# A Nanobody on a Glutamate-Capped Helix: DUF3887 Domain-Containing Protein from Prevotellaceae

The most distinctive residue of this site is a glutamate on a target helix, held by a single loop of the binder. The target is a DUF3887 domain-containing protein from Prevotellaceae, possibly one domain of it.

Target sequence: MIELKHKKYIIGIVLFSALFMGCGQDHQARSLIKDFVKSDMSIEDFDILQWSDIQSAHFVSDSIIQVMRQRAVECRQVKPSTKYHQRTDDLKFIHVKYVTHKDTVKQTFYLDDAMTGIVSFKTD

The binder is a nanobody, and its first template is this sequence.

Starting binder sequence: QVQLVESGGGLVQAGGSLRLSCAASGSSVSKNSMGWYRQAPGKERELVAAIYPKGGTKYADSVKGRFTISRDNAKNTVYLQMNSLKPEDTAVYYCNFVQLRSSSPDDEDKEYWGKGTPVTVSS

Folding the sequences together gives this model.
Amino acid sequence: MIELKHKKYIIGIVLFSALFMGCGQDHQARSLIKDFVKSDMSIEDFDILQWSDIQSAHFVSDSIIQVMRQRAVECRQVKPSTKYHQRTDDLKFIHVKYVTHKDTVKQTFYLDDAMTGIVSFKTD
Amino acid sequence: QVQLVESGGGLVQAGGSLRLSCAASGSSVSKNSMGWYRQAPGKERELVAAIYPKGGTKYADSVKGRFTISRDNAKNTVYLQMNSLKPEDTAVYYCNFVQLRSSSPDDEDKEYWGKGTPVTVSS
Repeated sequence: MIELKHKKYIIGIVLFSALFMGCGQDHQARSLIKDFVKSDMSIEDFDILQWSDIQSAHFVSDSIIQVMRQRAVECRQVKPSTKYHQRTDDLKFIHVKYVTHKDTVKQTFYLDDAMTGIVSFKTD
Repeated sequence: QVQLVESGGGLVQAGGSLRLSCAASGSSVSKNSMGWYRQAPGKERELVAAIYPKGGTKYADSVKGRFTISRDNAKNTVYLQMNSLKPEDTAVYYCNFVQLRSSSPDDEDKEYWGKGTPVTVSS
């Protein structure tokens, strides 16, 4: 009985640690995106439906980033004064699907490799 | 595939004007973002002007008030009117076309460049 309880605690700790290690970068990226949607996009209420895995963006040039940033302004998704994080060479992206009271939204967010901030985004 | 053909470059005296043209084929200029970049020898390529699908424009600070980007959707062509040219405007000018993909998580955005048209502004 005591050995089974000890093994259960050890198994639980290992599983918990593995889940945290696997979710750490995902948690950072998802938190940054949710904050950006609320603050910079001024969407007060939304429900996340789906996240993709984090992937590396190999072919996103600085001109593509500039286009994404200006398209967001042109589509009135952000203000012209919106601040973005500077890109890194190893740029990351994640897709998100969420719902507002009116619409289902699908977007791709680009982040620096350390998950410090949003570099750009586009609406899918 | 998108193809871009620049024209209108050349040698001009300071204070003069040139109009650059970028004719696109394979996709519509009205639905995508287009721009002009320039690169002088030994310098990094820099944005000069851009035009976006809804008609918004952006200019480098060094060219504001002197350069105008415009688009003719019927000719599928983007123009750069360059007035009051300075020796500092001497560069190769490149047309840029960006097509943002809006489907499939694995799709990549597409970017196309022209071969460039040289502009020399003499004092």

Both chains are numbered sequentially from their first residue. Structures and binding outcomes alike are computed here; none has been measured.

## The helix face and its edges

The glutamate is target Glu74. In the starting model, binder Lys54, Gly55 and Gly56, all in CDR2, hydrogen-bond to it through their backbones, and Tyr52 packs beside it. Along the same helix face, target Ile64, Val67 and Met68 meet binder Val98 and Leu100 of CDR3. At the edges, binder Asp109 forms a salt bridge with target Lys122, and Glu111 hydrogen-bonds to target Ser61 and Ser63.

## The CDR3 core and the CDR2 turn

The first mutant carries Leu100Gly and Glu111Leu, both in CDR3, and ranks far worse than the template. Leu100 packs on target Val67 and Met68, while Glu111 bonds to Ser61 and Ser63 and packs on Ile64. The model finds no dependable placement for the mutant. Glycine has no side chain to pack and leucine cannot hydrogen-bond through its own, so either loss may contribute. The template stands.

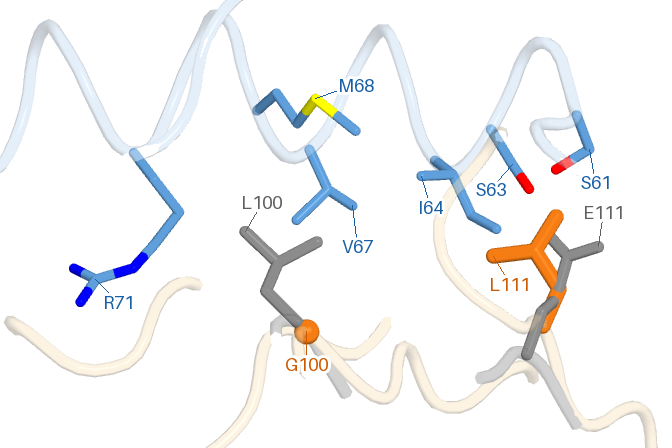
Leu100Gly and Glu111Leu near target Ser61, Ser63, Ile64, Val67 and Met68, with the old side chains gray, the new ones orange and the target's residues blue. Only one of the repeated predictions is pictured each time, with dashes for its possible hydrogen bonds; some don't hold up in repeat predictions, and the text doesn't count them.

Next come Tyr52Phe and Gly55Leu in CDR2; this mutant scores far below the template. Tyr52 hydrogen-bonds to target Gln66 and packs on Gln70, Arg71 and Glu74, and Gly55 offers its backbone to Glu74. Again no reliable pose emerges. Phenylalanine lacks the tyrosine hydroxyl and leucine adds bulk to the turn, but the pair cannot be separated. The template is kept.

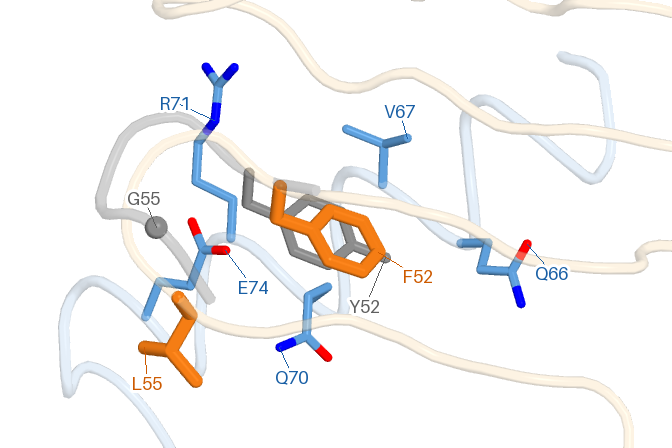
Tyr52Phe and Gly55Leu beside target Gln66, Gln70, Arg71 and Glu74.

## CDR1 and the glycine turn

Ser33Asn, in CDR1, is predicted to be harmful, ranking below the template. Asn33 still packs on target Val67, as Ser33 does, but binder Pro53 loses its contact with Arg71. The larger side chain may disturb its surroundings, though these contacts explain the drop only in part. Ser33 remains.

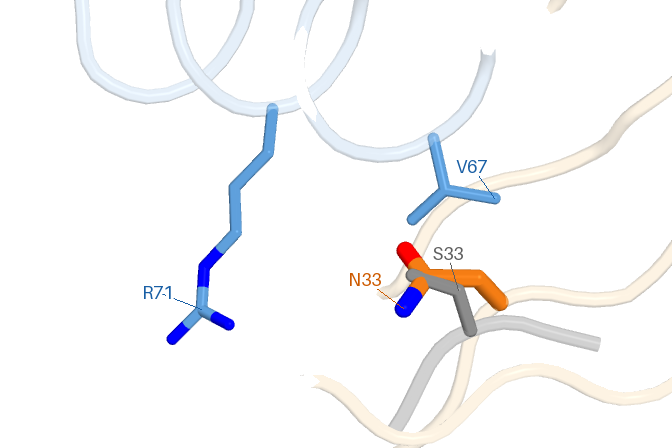
Ser33Asn near target Val67 and Arg71.

The substitution Gly56Pro, in CDR2, leaves the mutant ranked far lower than the template. Gly56 gives a backbone hydrogen bond to target Glu74; with proline, the model settles on no binding mode. Proline's backbone has no hydrogen to donate and is stiffer than glycine's, which probably suits this turn poorly. Gly56 stays.

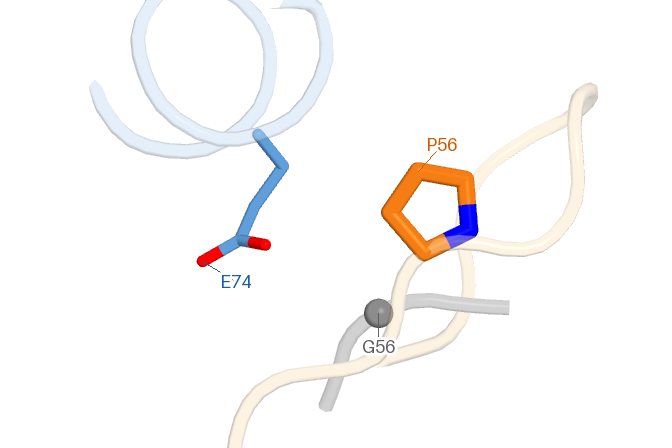
Gly56Pro at target Glu74.

With Gly55Tyr, one position earlier, predicted binding is reduced. Tyr55 makes only slight contact with Glu74, and the backbone hydrogen bond of Gly55 is gone. So are the one from Gly56, the packing of Lys54 on Glu74 and that of Pro53 on Arg71. Leu100 gains a contact with Arg71, which does not offset the losses. The likely cause is size: tyrosine is far bulkier than glycine. The template is unchanged.

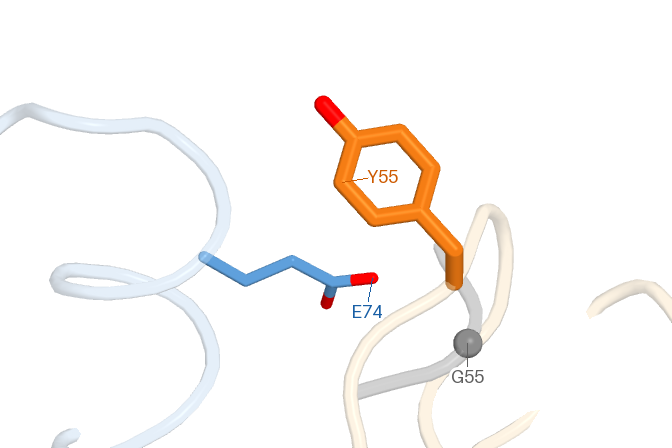
Gly55Tyr at target Glu74.

## The Glu74 loop and the CDR3 acids

Lys54Asn in CDR2 and Asp109Lys in CDR3 together rank worse than the template. Asn54 keeps both the backbone hydrogen bond and the packing on Glu74. Asp109, however, packs on target Ile64 and pairs with Lys122, and Lys109 holds no stable contact; two positive charges would be expected to repel. The backbone bonds of Gly55 and Gly56 and the Pro53 contact also vanish, while Pro105 and Asp106 gain contacts with target Tyr110, Ala57 and His58. The charge reversal is the clearer suspect, but neither change is tested alone. Neither is carried forward.

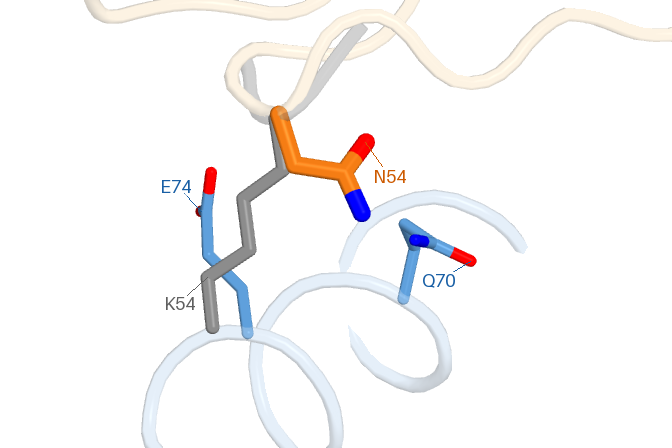
Lys54Asn beside target Gln70 and Glu74.

Asp106Ser and Glu111Ser, both in CDR3, give a mutant that scores far below the template. Asp106 only grazes target Gln55 and His95, whereas Glu111 holds Ser61, Ser63 and Ile64. No trustworthy pose is returned. Serine is shorter than glutamate and uncharged, so it may fail to span the same contacts. The template holds.

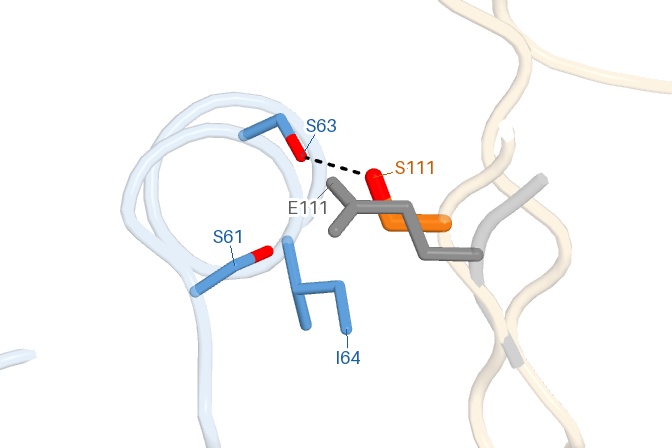
Glu111Ser near target Ser61, Ser63 and Ile64.

## The CDR3 edge and the CDR2 tip

Ser102Tyr, in CDR3, ranks better than the template and becomes the new one. Ser102 packs only on target Asp124; Tyr102 packs on Lys122, Thr123 and Asp124. Framework residue Leu47 also gains a contact with Gln66. A broad aromatic ring plausibly covers more of this edge than a small serine can.

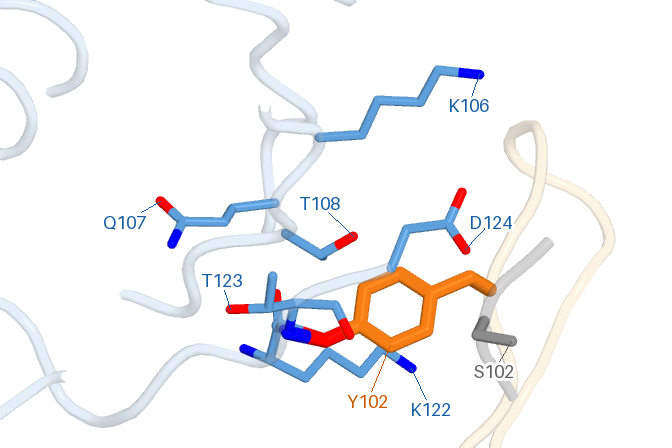
Ser102Tyr along target Lys122, Thr123 and Asp124.

Lys54Leu and Gly56Ser, in CDR2, are predicted to be helpful as a pair: the mutant ranks higher and becomes the template. Leu54 preserves the backbone hydrogen bond and packing that Lys54 makes with Glu74. Ser56 keeps the backbone bond of Gly56 and adds packing and a side-chain hydrogen bond to the same glutamate. That extra polar contact is a reasonable explanation, though the share of each substitution is unknown.

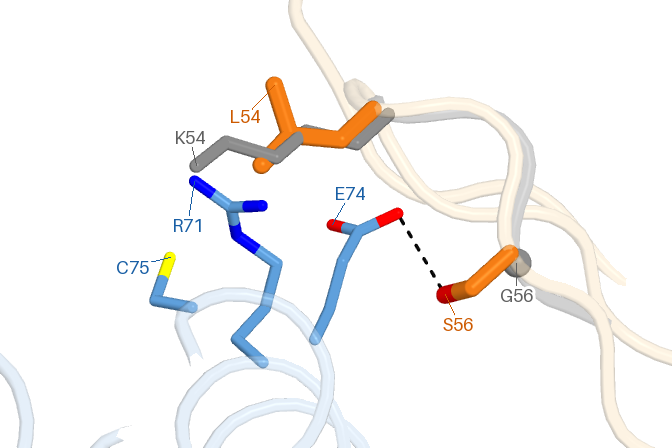
Lys54Leu and Gly56Ser around target Glu74.

## Tyr52 and the seryl turn

Tyr52Asp and Gly55Asn, in CDR2, rank far below the template. Tyr52 now packs on target Val67, Gln70 and Arg71, and Gly55 bonds to Glu74 through its backbone. The mutant has no well-defined pose. Aspartate is small and charged, a poor stand-in for an aromatic ring, but the change at Gly55 may matter as much. Both are dropped.

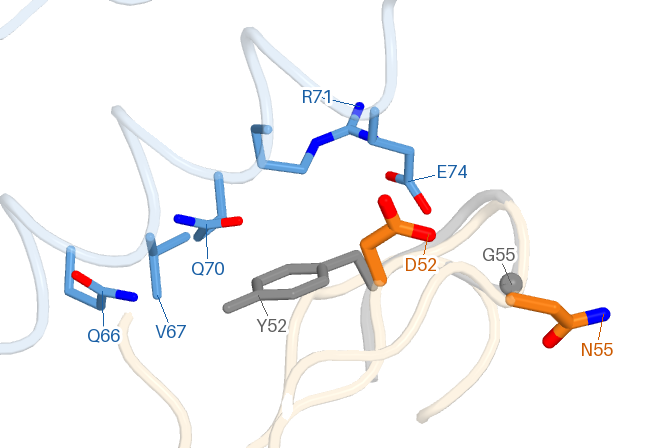
Tyr52Asp and Gly55Asn near target Val67, Gln70, Arg71 and Glu74.

Ser56Lys in CDR2, paired with Glu108Met in CDR3, is predicted to be strongly harmful. Lys56 retains the backbone hydrogen bond and packing on Glu74 but loses the side-chain hydrogen bond. Met108 packs on target His58 and Phe59, where Glu108 touches Phe59 alone. So modest a loss does not account for so large a fall. The template persists.

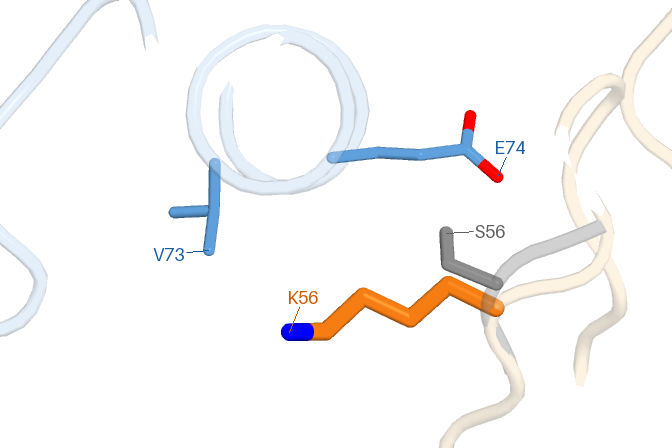
Ser56Lys beside target Val73 and Glu74.

## The CDR1 interior and the CDR3 flank

Met34Val in CDR1 and Ser104Pro in CDR3 yield a mutant that scores above the template and replaces it. Neither Met34 nor Val34 has a stable target contact. Ser104 has none either, but Pro104 packs on target His95; elsewhere, Tyr37 reaches Ser63 and Val98 packs on Ile64. The added packing may help, without showing which substitution deserves credit.

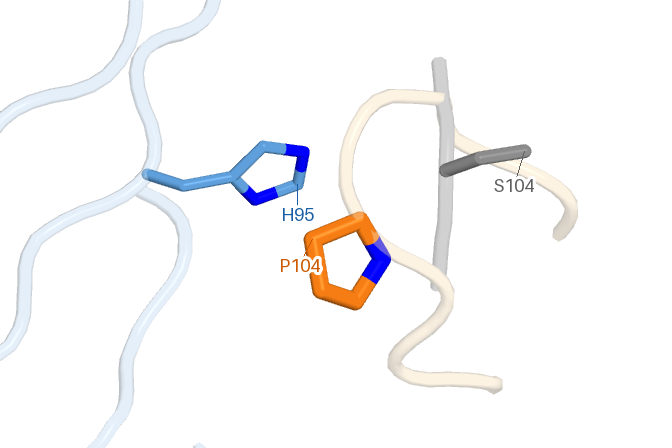
Ser104Pro beside target His95.

Val98Ile and Glu111Ser, in CDR3, send the ranking far down. Val98 packs on Ile64 and Val67, and Glu111 holds its two serines and Ile64. No convincing pose survives. Isoleucine is only slightly larger than valine, so the loss of the longer, charged glutamate is the likelier cause, though unproven. Both residues are retained.

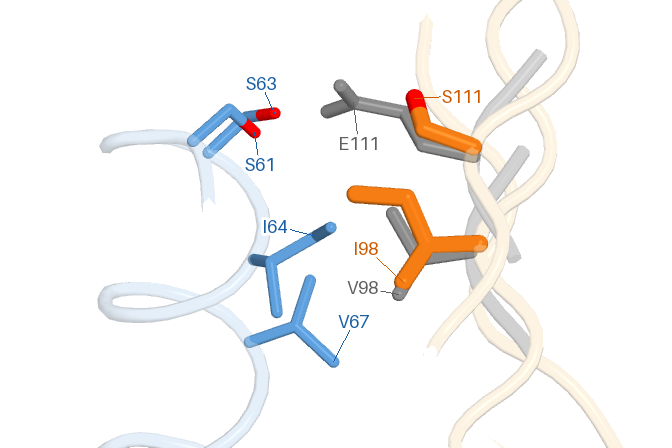
Val98Ile and Glu111Ser near target Ser61, Ser63, Ile64 and Val67.

Ser56Gly in CDR2 and Asp106Pro in CDR3 also rank far worse than the template. Gly56 keeps its backbone bond to Glu74 but gives up the side-chain bond and packing. Position 106 has no stable contact before or after. The lost serine contacts may contribute, yet they seem too few to explain the whole drop. The template remains.

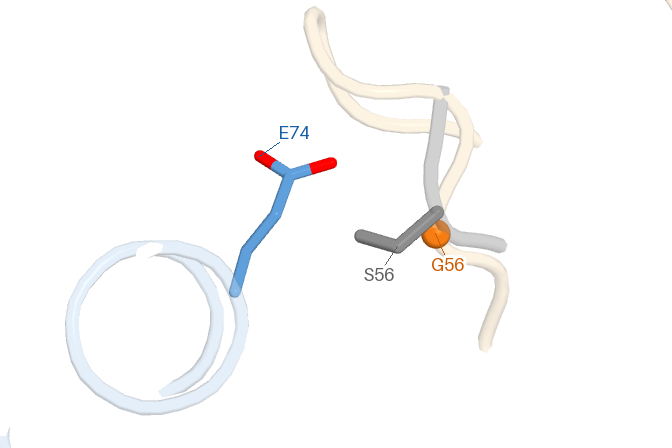
Ser56Gly at target Glu74.

Pro53Asn in CDR2 and Glu111Thr in CDR3 reduce predicted binding severely. Pro53 packs on Arg71, and Glu111 makes its usual contacts with Ser61, Ser63 and Ile64. The mutant has no clear pose. Threonine, though polar, is shorter than glutamate and carries no charge, which may be the larger loss. The template is not replaced.

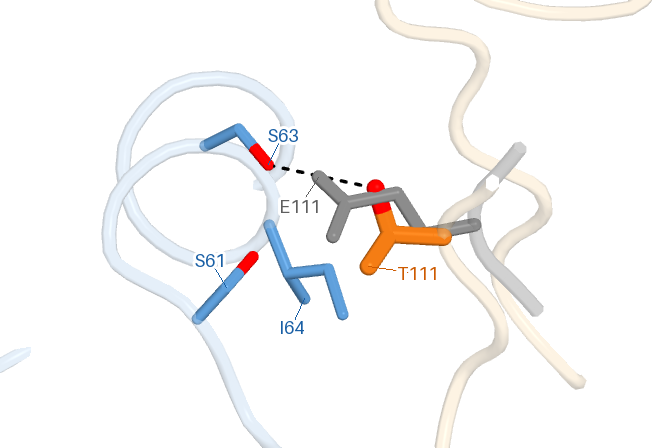
Glu111Thr near target Ser61, Ser63 and Ile64.

## The assembled interface

The best design is therefore the template carrying Ser102Tyr, Lys54Leu, Gly56Ser, Met34Val and Ser104Pro. It ranks far above the start, with a confidently predicted interface.

Final binder sequence: QVQLVESGGGLVQAGGSLRLSCAASGSSVSKNSVGWYRQAPGKERELVAAIYPLGSTKYADSVKGRFTISRDNAKNTVYLQMNSLKPEDTAVYYCNFVQLRYSPPDDEDKEYWGKGTPVTVSS

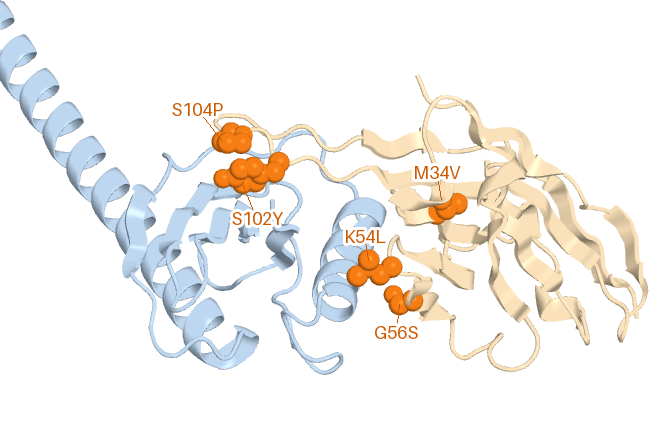
The whole final complex, target pale blue and binder pale orange, with the side chains that differ from the start as orange spheres.

## What this target asks of a binder

The predictions favor a compact CDR2 turn around target Glu74. Gly55 is best left as glycine: tyrosine alone is harmful, and leucine and asparagine fail in pairs. At position 56, proline alone is strongly harmful; serine appears in a successful pair, while lysine and a return to glycine appear in failed ones. Position 54 tolerates leucine in company. Tyr52 seems worth keeping, though both of its replacements came with changes at Gly55.

In CDR3, the predictions favor small hydrophobic side chains at 98 and 100 against Ile64, Val67 and Met68, an acid at 109 facing Lys122, and an aromatic ring at 102 along the Lys122 to Asp124 edge. Only the last is supported by a substitution made alone. Glu111 deserves the most caution: leucine, serine and threonine all accompany a lost pose, always with a partner change, so the evidence is repeated but indirect. Proline at 104 may add contact with His95. What to avoid, on these predictions, is bulk or proline in the Glu74 turn, positive charge facing Lys122, and any shortening of Glu111.